# Mutating a minibinder against Ostrea edulis perlucin-like isoform X1

Target, perlucin-like isoform X1 from Ostrea edulis: MTMSIMKTKILATCLVLVCSTTDGCGIGWLQFKDKCYLFTNTQASWGTAQIICGAFRSHLAEPKTKSESHCLMNHTDNLGGNFWIGISDIVKEGKWIYTSTQHPVVIHDFHPTNPNSQNISDCVALRHDYQGHWSDEPCHTTFYFICEKENVDHGLLIG

Starting minibinder: MDLIEFIEEMQYLVNSGKITEEELDEAFAKFYKENPDMTPQELEIHIAVRKFFMEQIRRRKEQ

The two are predicted to dock like this:
């Protein structure tokens, strides 16, 4: 994005703007298409991770396309570690839903050996030893996590 | 006590109605003072969660 019409190019090369918005995804958030993702360096249970993402006016990541899922998988694999996402079957065993909408998942990227722990592993994480593929895990397990929000600059014409 | 354990304790108190805004604010300030080695991301989490819980308490009072 080119800068504003002014000679503030020095700032514009560090800032992205239609007319001087600096708040696309924000510091620490990665952009992919119309989404922003925060990969945490702090571990929490799935429920606490949801609360923390909520505090950032976001939610645990909810990949809706294979390209979104592969973006998260690749980044997870590069970072190393295990990351919670916003998918569970807590409400009804075997029925995987996106937590923010309670709609059934529309894609999956489970490792071939998963899901494998009916009734005790109701939450979904991306696992580094599965190259970022999905695994069902006990929801109280402490993992890193991924928050997701809309990219406000993508959804707004002006910042 | 680490940041996540602290947040979980505060969540319980907020949800049970057993903590005031002032007590929550004091608890978060105390945690900050006692944990000067928080990473930048941990500090952002601390700040965001404090504001989030204070807003939840405030909204319950207004209803």

Every structure and effect described here is a prediction, and none rests on a binding measurement.

## Step 1: isoleucine 45 to valine, phenylalanine 53 to aspartate

Predicted affinity is lower than for the starting sequence, which remains the working design. Binder Ile45 originally packs against target Ile52 and Phe56, and binder Phe53 against target Ile51. The variant has no reliable pose, but shortening one hydrophobic side chain and swapping another for a charge plausibly weakens this nonpolar contact.

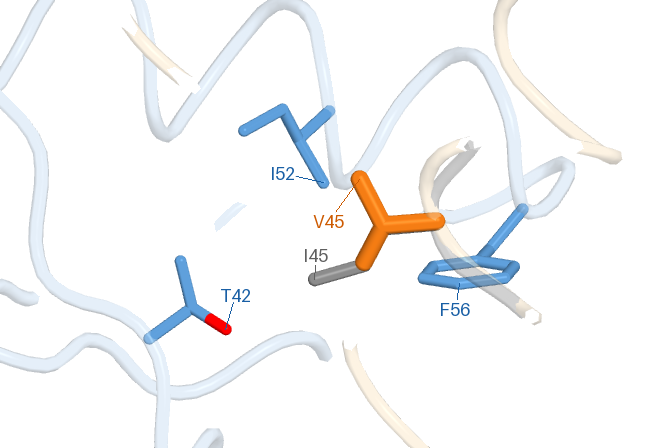
Isoleucine 45 to valine near target Ile52 and Phe56, with the old side chain gray, the new one orange and target residues blue. In every panel, a dashed line is a polar contact in that particular model; the text goes by what most predictions agree on, which may be fewer bonds.

## Step 2: glutamate 8 to aspartate, isoleucine 45 to alanine

The pair gives much lower predicted affinity. In the working design, Glu8 hydrogen-bonds to target Thr48 and rests against it. Aspartate may fall short of that partner, and alanine removes most of Ile45's packing surface, though the variant's placement is too uncertain to confirm either.

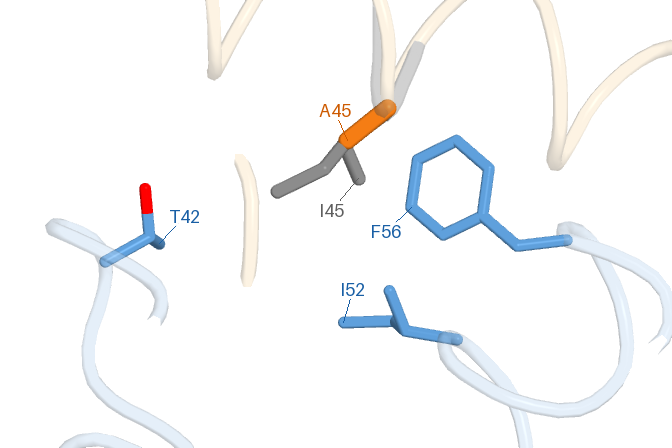
Isoleucine 45 to alanine, overlaid on the earlier pose, beside target Ile52 and Phe56.

## Step 3: glutamate 8 to glutamine, alanine 48 to glycine

Predicted affinity is far lower, and no dependable binding mode emerges. Glutamine keeps Glu8's length but, being neutral, may accept a hydrogen bond from target Thr48 less well. Glycine removes the methyl group that binder Ala48 sets against target Ala55 and Phe56, and could also loosen the binder's third helix.

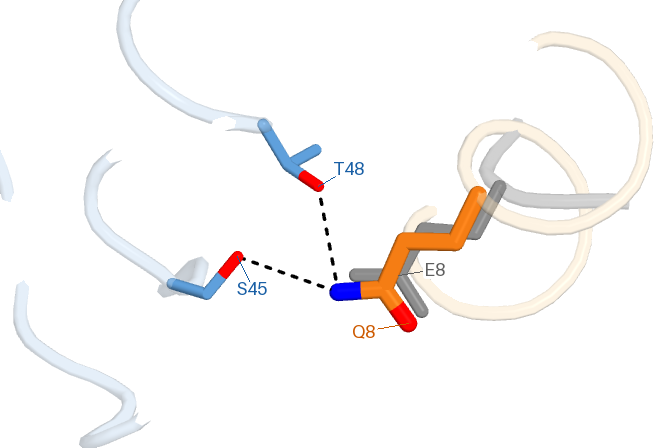
Glutamate 8 to glutamine, with target Ser45 and Thr48.

## Step 4: glutamate 8 to arginine, glutamine 41 to arginine

These mutations lower predicted affinity and leave the pose unresolved. Binder Gln41 hydrogen-bonds to the backbone of target Phe39 and Asn41 while touching Thr40 and Asn41. Its amide can both donate and accept hydrogen bonds, whereas arginine's side chain only donates, a possible handicap at both positions.

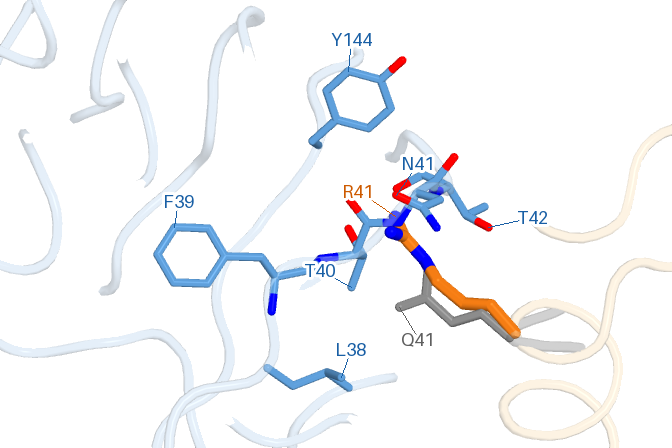
Glutamine 41 to arginine, superimposed on the earlier pose, near target Phe39, Thr40 and Asn41.

## Step 5: isoleucine 45 to leucine, glutamate 55 to serine

The variant has lower predicted affinity and cannot be placed with confidence. Serine cannot form the salt bridge that binder Glu55 makes with target Arg57. Leucine matches isoleucine in size but branches differently, so it may fit target Ile52 and Phe56 less closely.

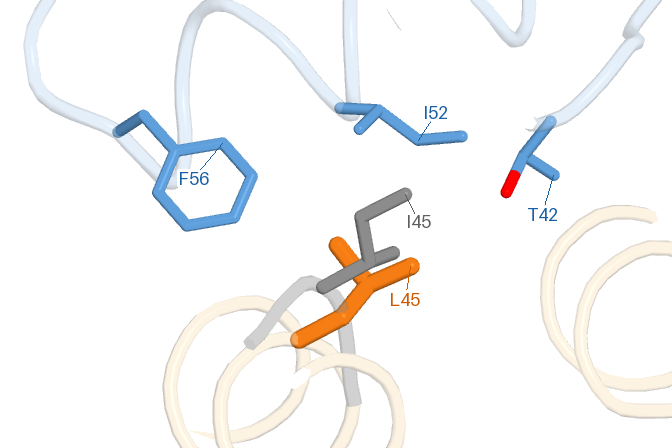
Isoleucine 45 to leucine, next to target Ile52 and Phe56.

## Step 6: glutamine 11 to phenylalanine, phenylalanine 52 to leucine

Predicted affinity is about the same, so the working design stands. Binder Phe11 lies against target Ile51, as glutamine does. Binder Leu52 keeps the contact with target Ala55 but loses Gly54. Both mutations may be tolerated, or a gain at one may offset a loss at the other.

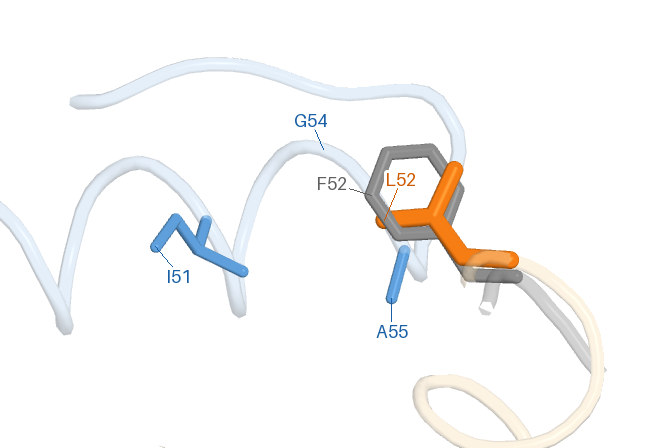
Phenylalanine 52 to leucine, with target Ile51, Gly54 and Ala55.

## Step 7: glutamine 41 to tyrosine, alanine 48 to phenylalanine

Predicted affinity comes out much lower, without a trustworthy pose. Tyrosine is unlikely to reproduce Gln41's hydrogen bonds to the target backbone, and a rigid ring replacing Ala48 may crowd target Ala55 and Phe56.

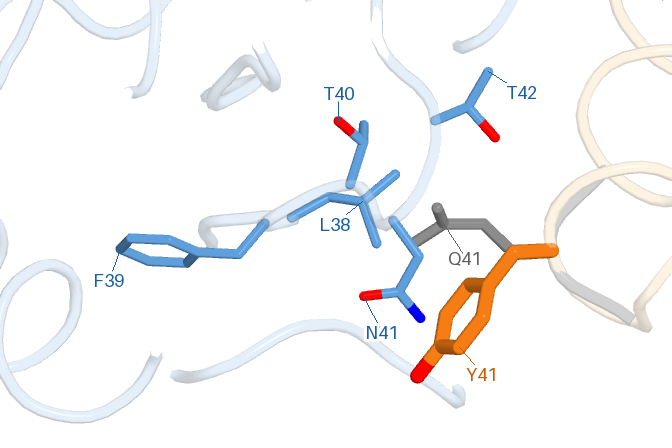
Glutamine 41 to tyrosine, laid onto the earlier pose, near target Phe39, Thr40 and Asn41.

## Step 8: glutamate 8 to lysine, isoleucine 45 to leucine

This combination has far lower predicted affinity, and its contacts are uncertain. Lysine cannot accept a hydrogen bond from target Thr48, while leucine reshapes the surface facing target Ile52 and Phe56. Leucine also appears in step 5, but neither step isolates it.

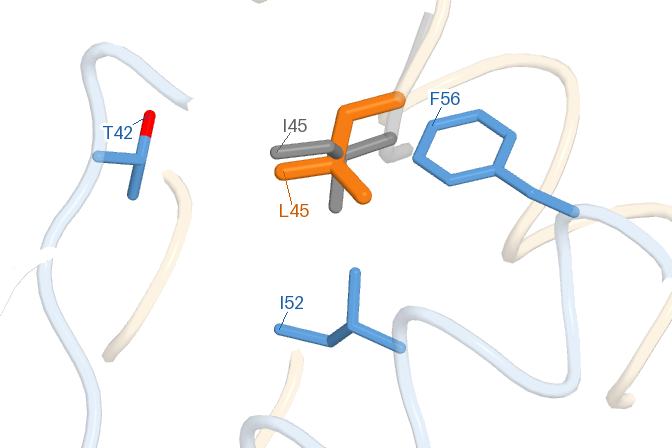
Isoleucine 45 to leucine, facing target Ile52 and Phe56.

## Step 9: glutamine 11 to methionine, glutamine 41 to aspartate

Lower predicted affinity comes with an ill-defined pose. Methionine should suit the nonpolar contact with target Ile51, so suspicion falls more on aspartate, which is shorter than Gln41 and cannot donate a hydrogen bond to the target backbone.

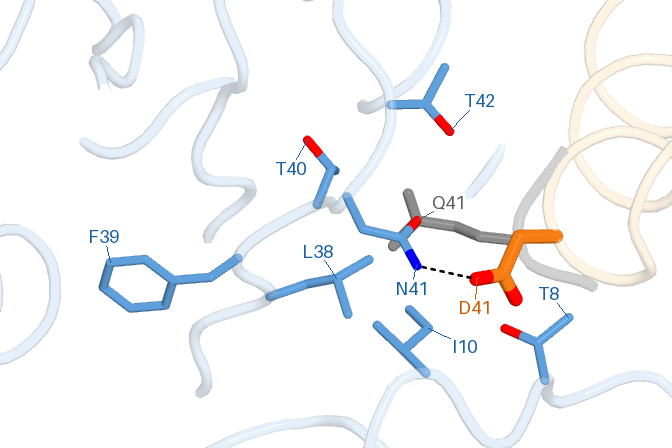
Glutamine 41 to aspartate, with target Phe39, Thr40 and Asn41.

## Step 10: threonine 39 to aspartate, arginine 59 to alanine

Predicted affinity is much higher, and both mutations enter the working design. Binder Thr39, in a loop, makes no lasting contact, whereas Asp39 hydrogen-bonds to target Asn41. That bond is a plausible source of the gain. Binder position 59 has no stable contact before or after, though it could contribute indirectly.

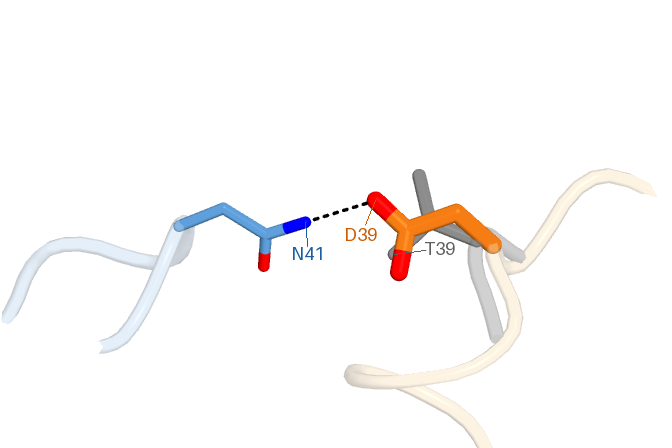
Threonine 39 to aspartate, beside target Asn41.

## Step 11: glutamine 11 to histidine, serine 16 to alanine

The pair raises predicted affinity and is carried forward. Binder His11 touches target Ile51 just as Gln11 does, and neither Ser16 nor Ala16 steadily engages the target. The contacts leave the gain unexplained, although a ring might pack better and alanine might stabilize the first helix.

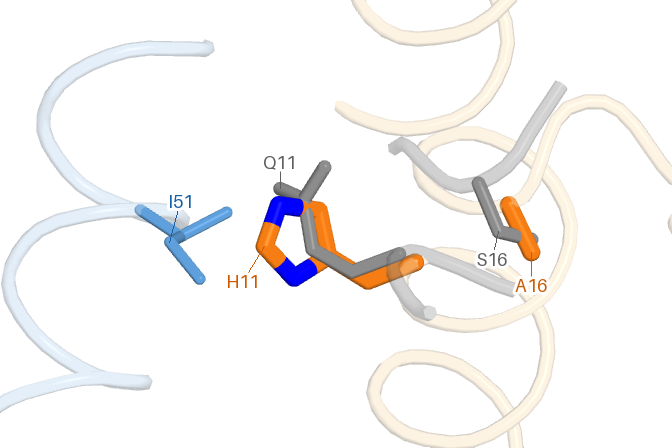
Glutamine 11 to histidine and serine 16 to alanine, with target Ile51.

## Step 12: lysine 51 to glutamate, arginine 60 to methionine

Predicted affinity is far lower than for the working design, which is retained. Binder Lys51 sits near the like charge of target Arg57; glutamate removes that repulsion but forms no steady contact. Binder position 60 has none with either residue, so the contacts do not account for the drop.

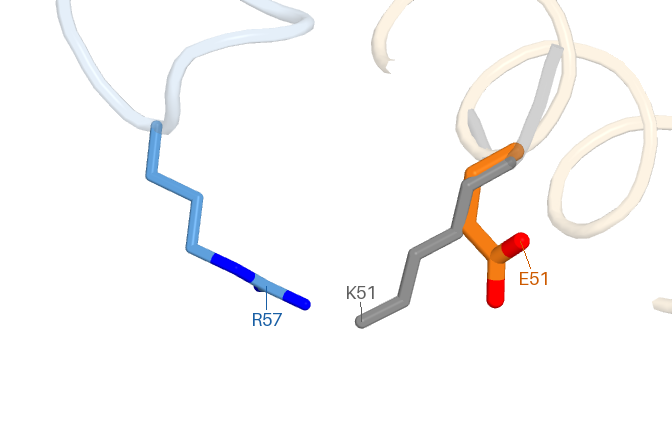
Lysine 51 to glutamate, with target Arg57.

## Step 13: histidine 11 to valine, lysine 51 to glutamate

Predicted affinity is essentially unchanged, and the pair is set aside. Binder Val11 takes over histidine's contact with target Ile51, while Glu51 again removes the like-charge pairing with target Arg57. Glu51 thus need not bring a large loss, which hints that Met60 contributes to the drop in step 12.

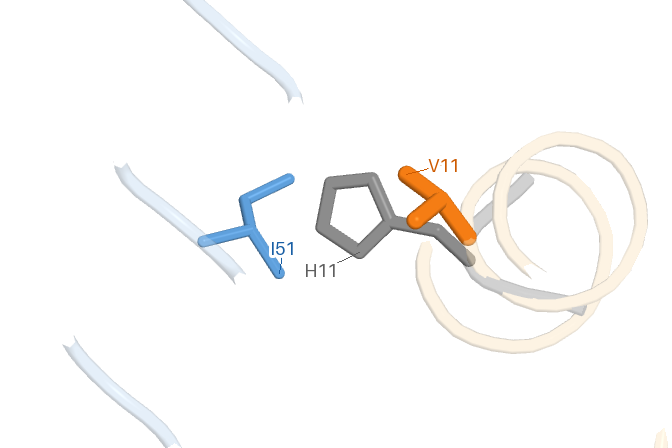
Histidine 11 to valine beside target Ile51, with the old binder laid onto the new pose.

## Step 14: lysine 51 to glutamate, glutamine 56 to lysine

Predicted affinity is higher, and this variant becomes the working design. Neither binder Glu51 nor position 56, before or after mutation, holds a steady target contact. Relief of repulsion from target Arg57 may help, but Glu51's mixed outcomes suggest that the accompanying mutation matters too.

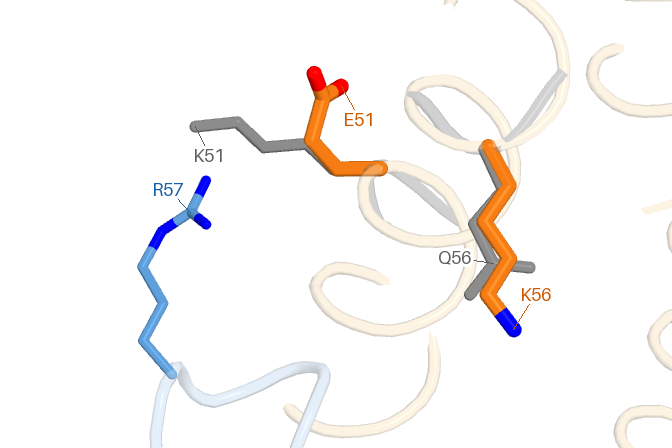
Lysine 51 to glutamate and glutamine 56 to lysine, with target Arg57.

## Step 15: glutamate 8 to proline, phenylalanine 52 to isoleucine

The result is much lower predicted affinity. Binder Pro8 still touches target Thr48 but loses the hydrogen bond, and proline may distort the first helix. Binder Ile52 keeps target Ala55 and loses Gly54. A new contact between binder Ile7 and target Thr48 apparently fails to compensate.

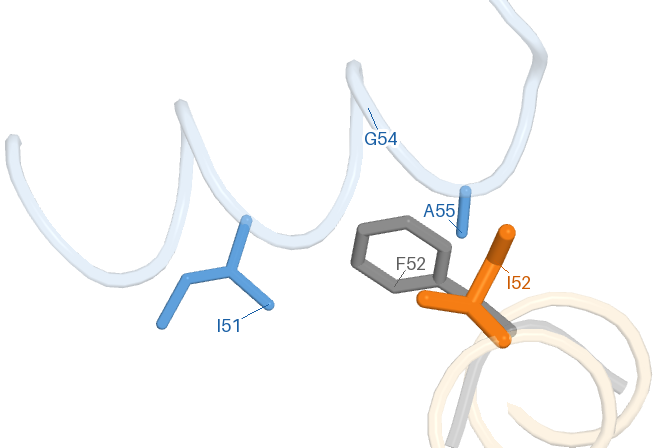
Phenylalanine 52 to isoleucine, with target Ile51, Gly54 and Ala55.

## Step 16: alanine 48 to leucine, phenylalanine 52 to alanine

Predicted affinity is lower, so neither mutation is kept. Binder Leu48 still meets target Ala55 and Phe56, while Ala52 retains only Ala55. Losing the ring that covers target Gly54 may be costly, as may the extra bulk at position 48.

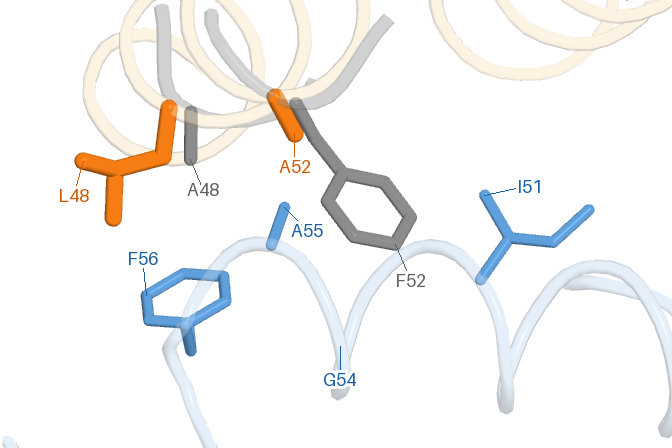
Alanine 48 to leucine and phenylalanine 52 to alanine, near target Gly54, Ala55 and Phe56.

## The final design and what the target wants

The best design comes from step 14. It carries His11, Ala16, Asp39, Glu51, Lys56 and Ala59, with a confidently modelled interface and much higher predicted affinity than the start.

Final sequence: MDLIEFIEEMHYLVNAGKITEEELDEAFAKFYKENPDMDPQELEIHIAVREFFMEKIRARKEQ

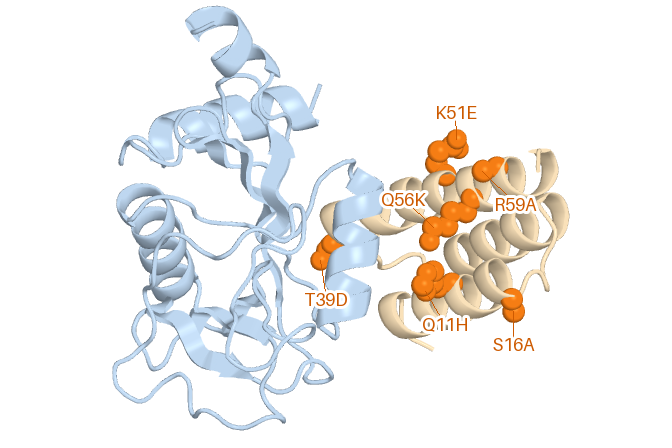
The final complex, with the target pale blue, the binder pale orange and side chains that differ from the start as orange spheres.

The predictions favor hydrophobic coverage of the target helix bearing Ile51, Ile52, Ala55 and Phe56. Binder Ile7, Ile45, Ala48, Phe52 and Phe53 supply it, with Glu44 also resting on target Phe56 and Ile4 on target Thr42 and Ala44. Isoleucine at binder position 45 and small alanine at 48 appear preferred. Position 11 is more permissive, and leucine may be tolerated at 52.

They also favor well-placed polar groups on the binder: Glu8 for target Thr48, the Gln41 amide for the backbone of target Phe39 and Asn41, and Asp39 for target Asn41. Avoiding positive charge near target Arg57 may help.

Every variant replacing binder Glu8, Gln41, Ile45 or Ala48 has lower predicted affinity, so these substitutions are best avoided. Because all mutations come in pairs, each single-position preference remains an inference.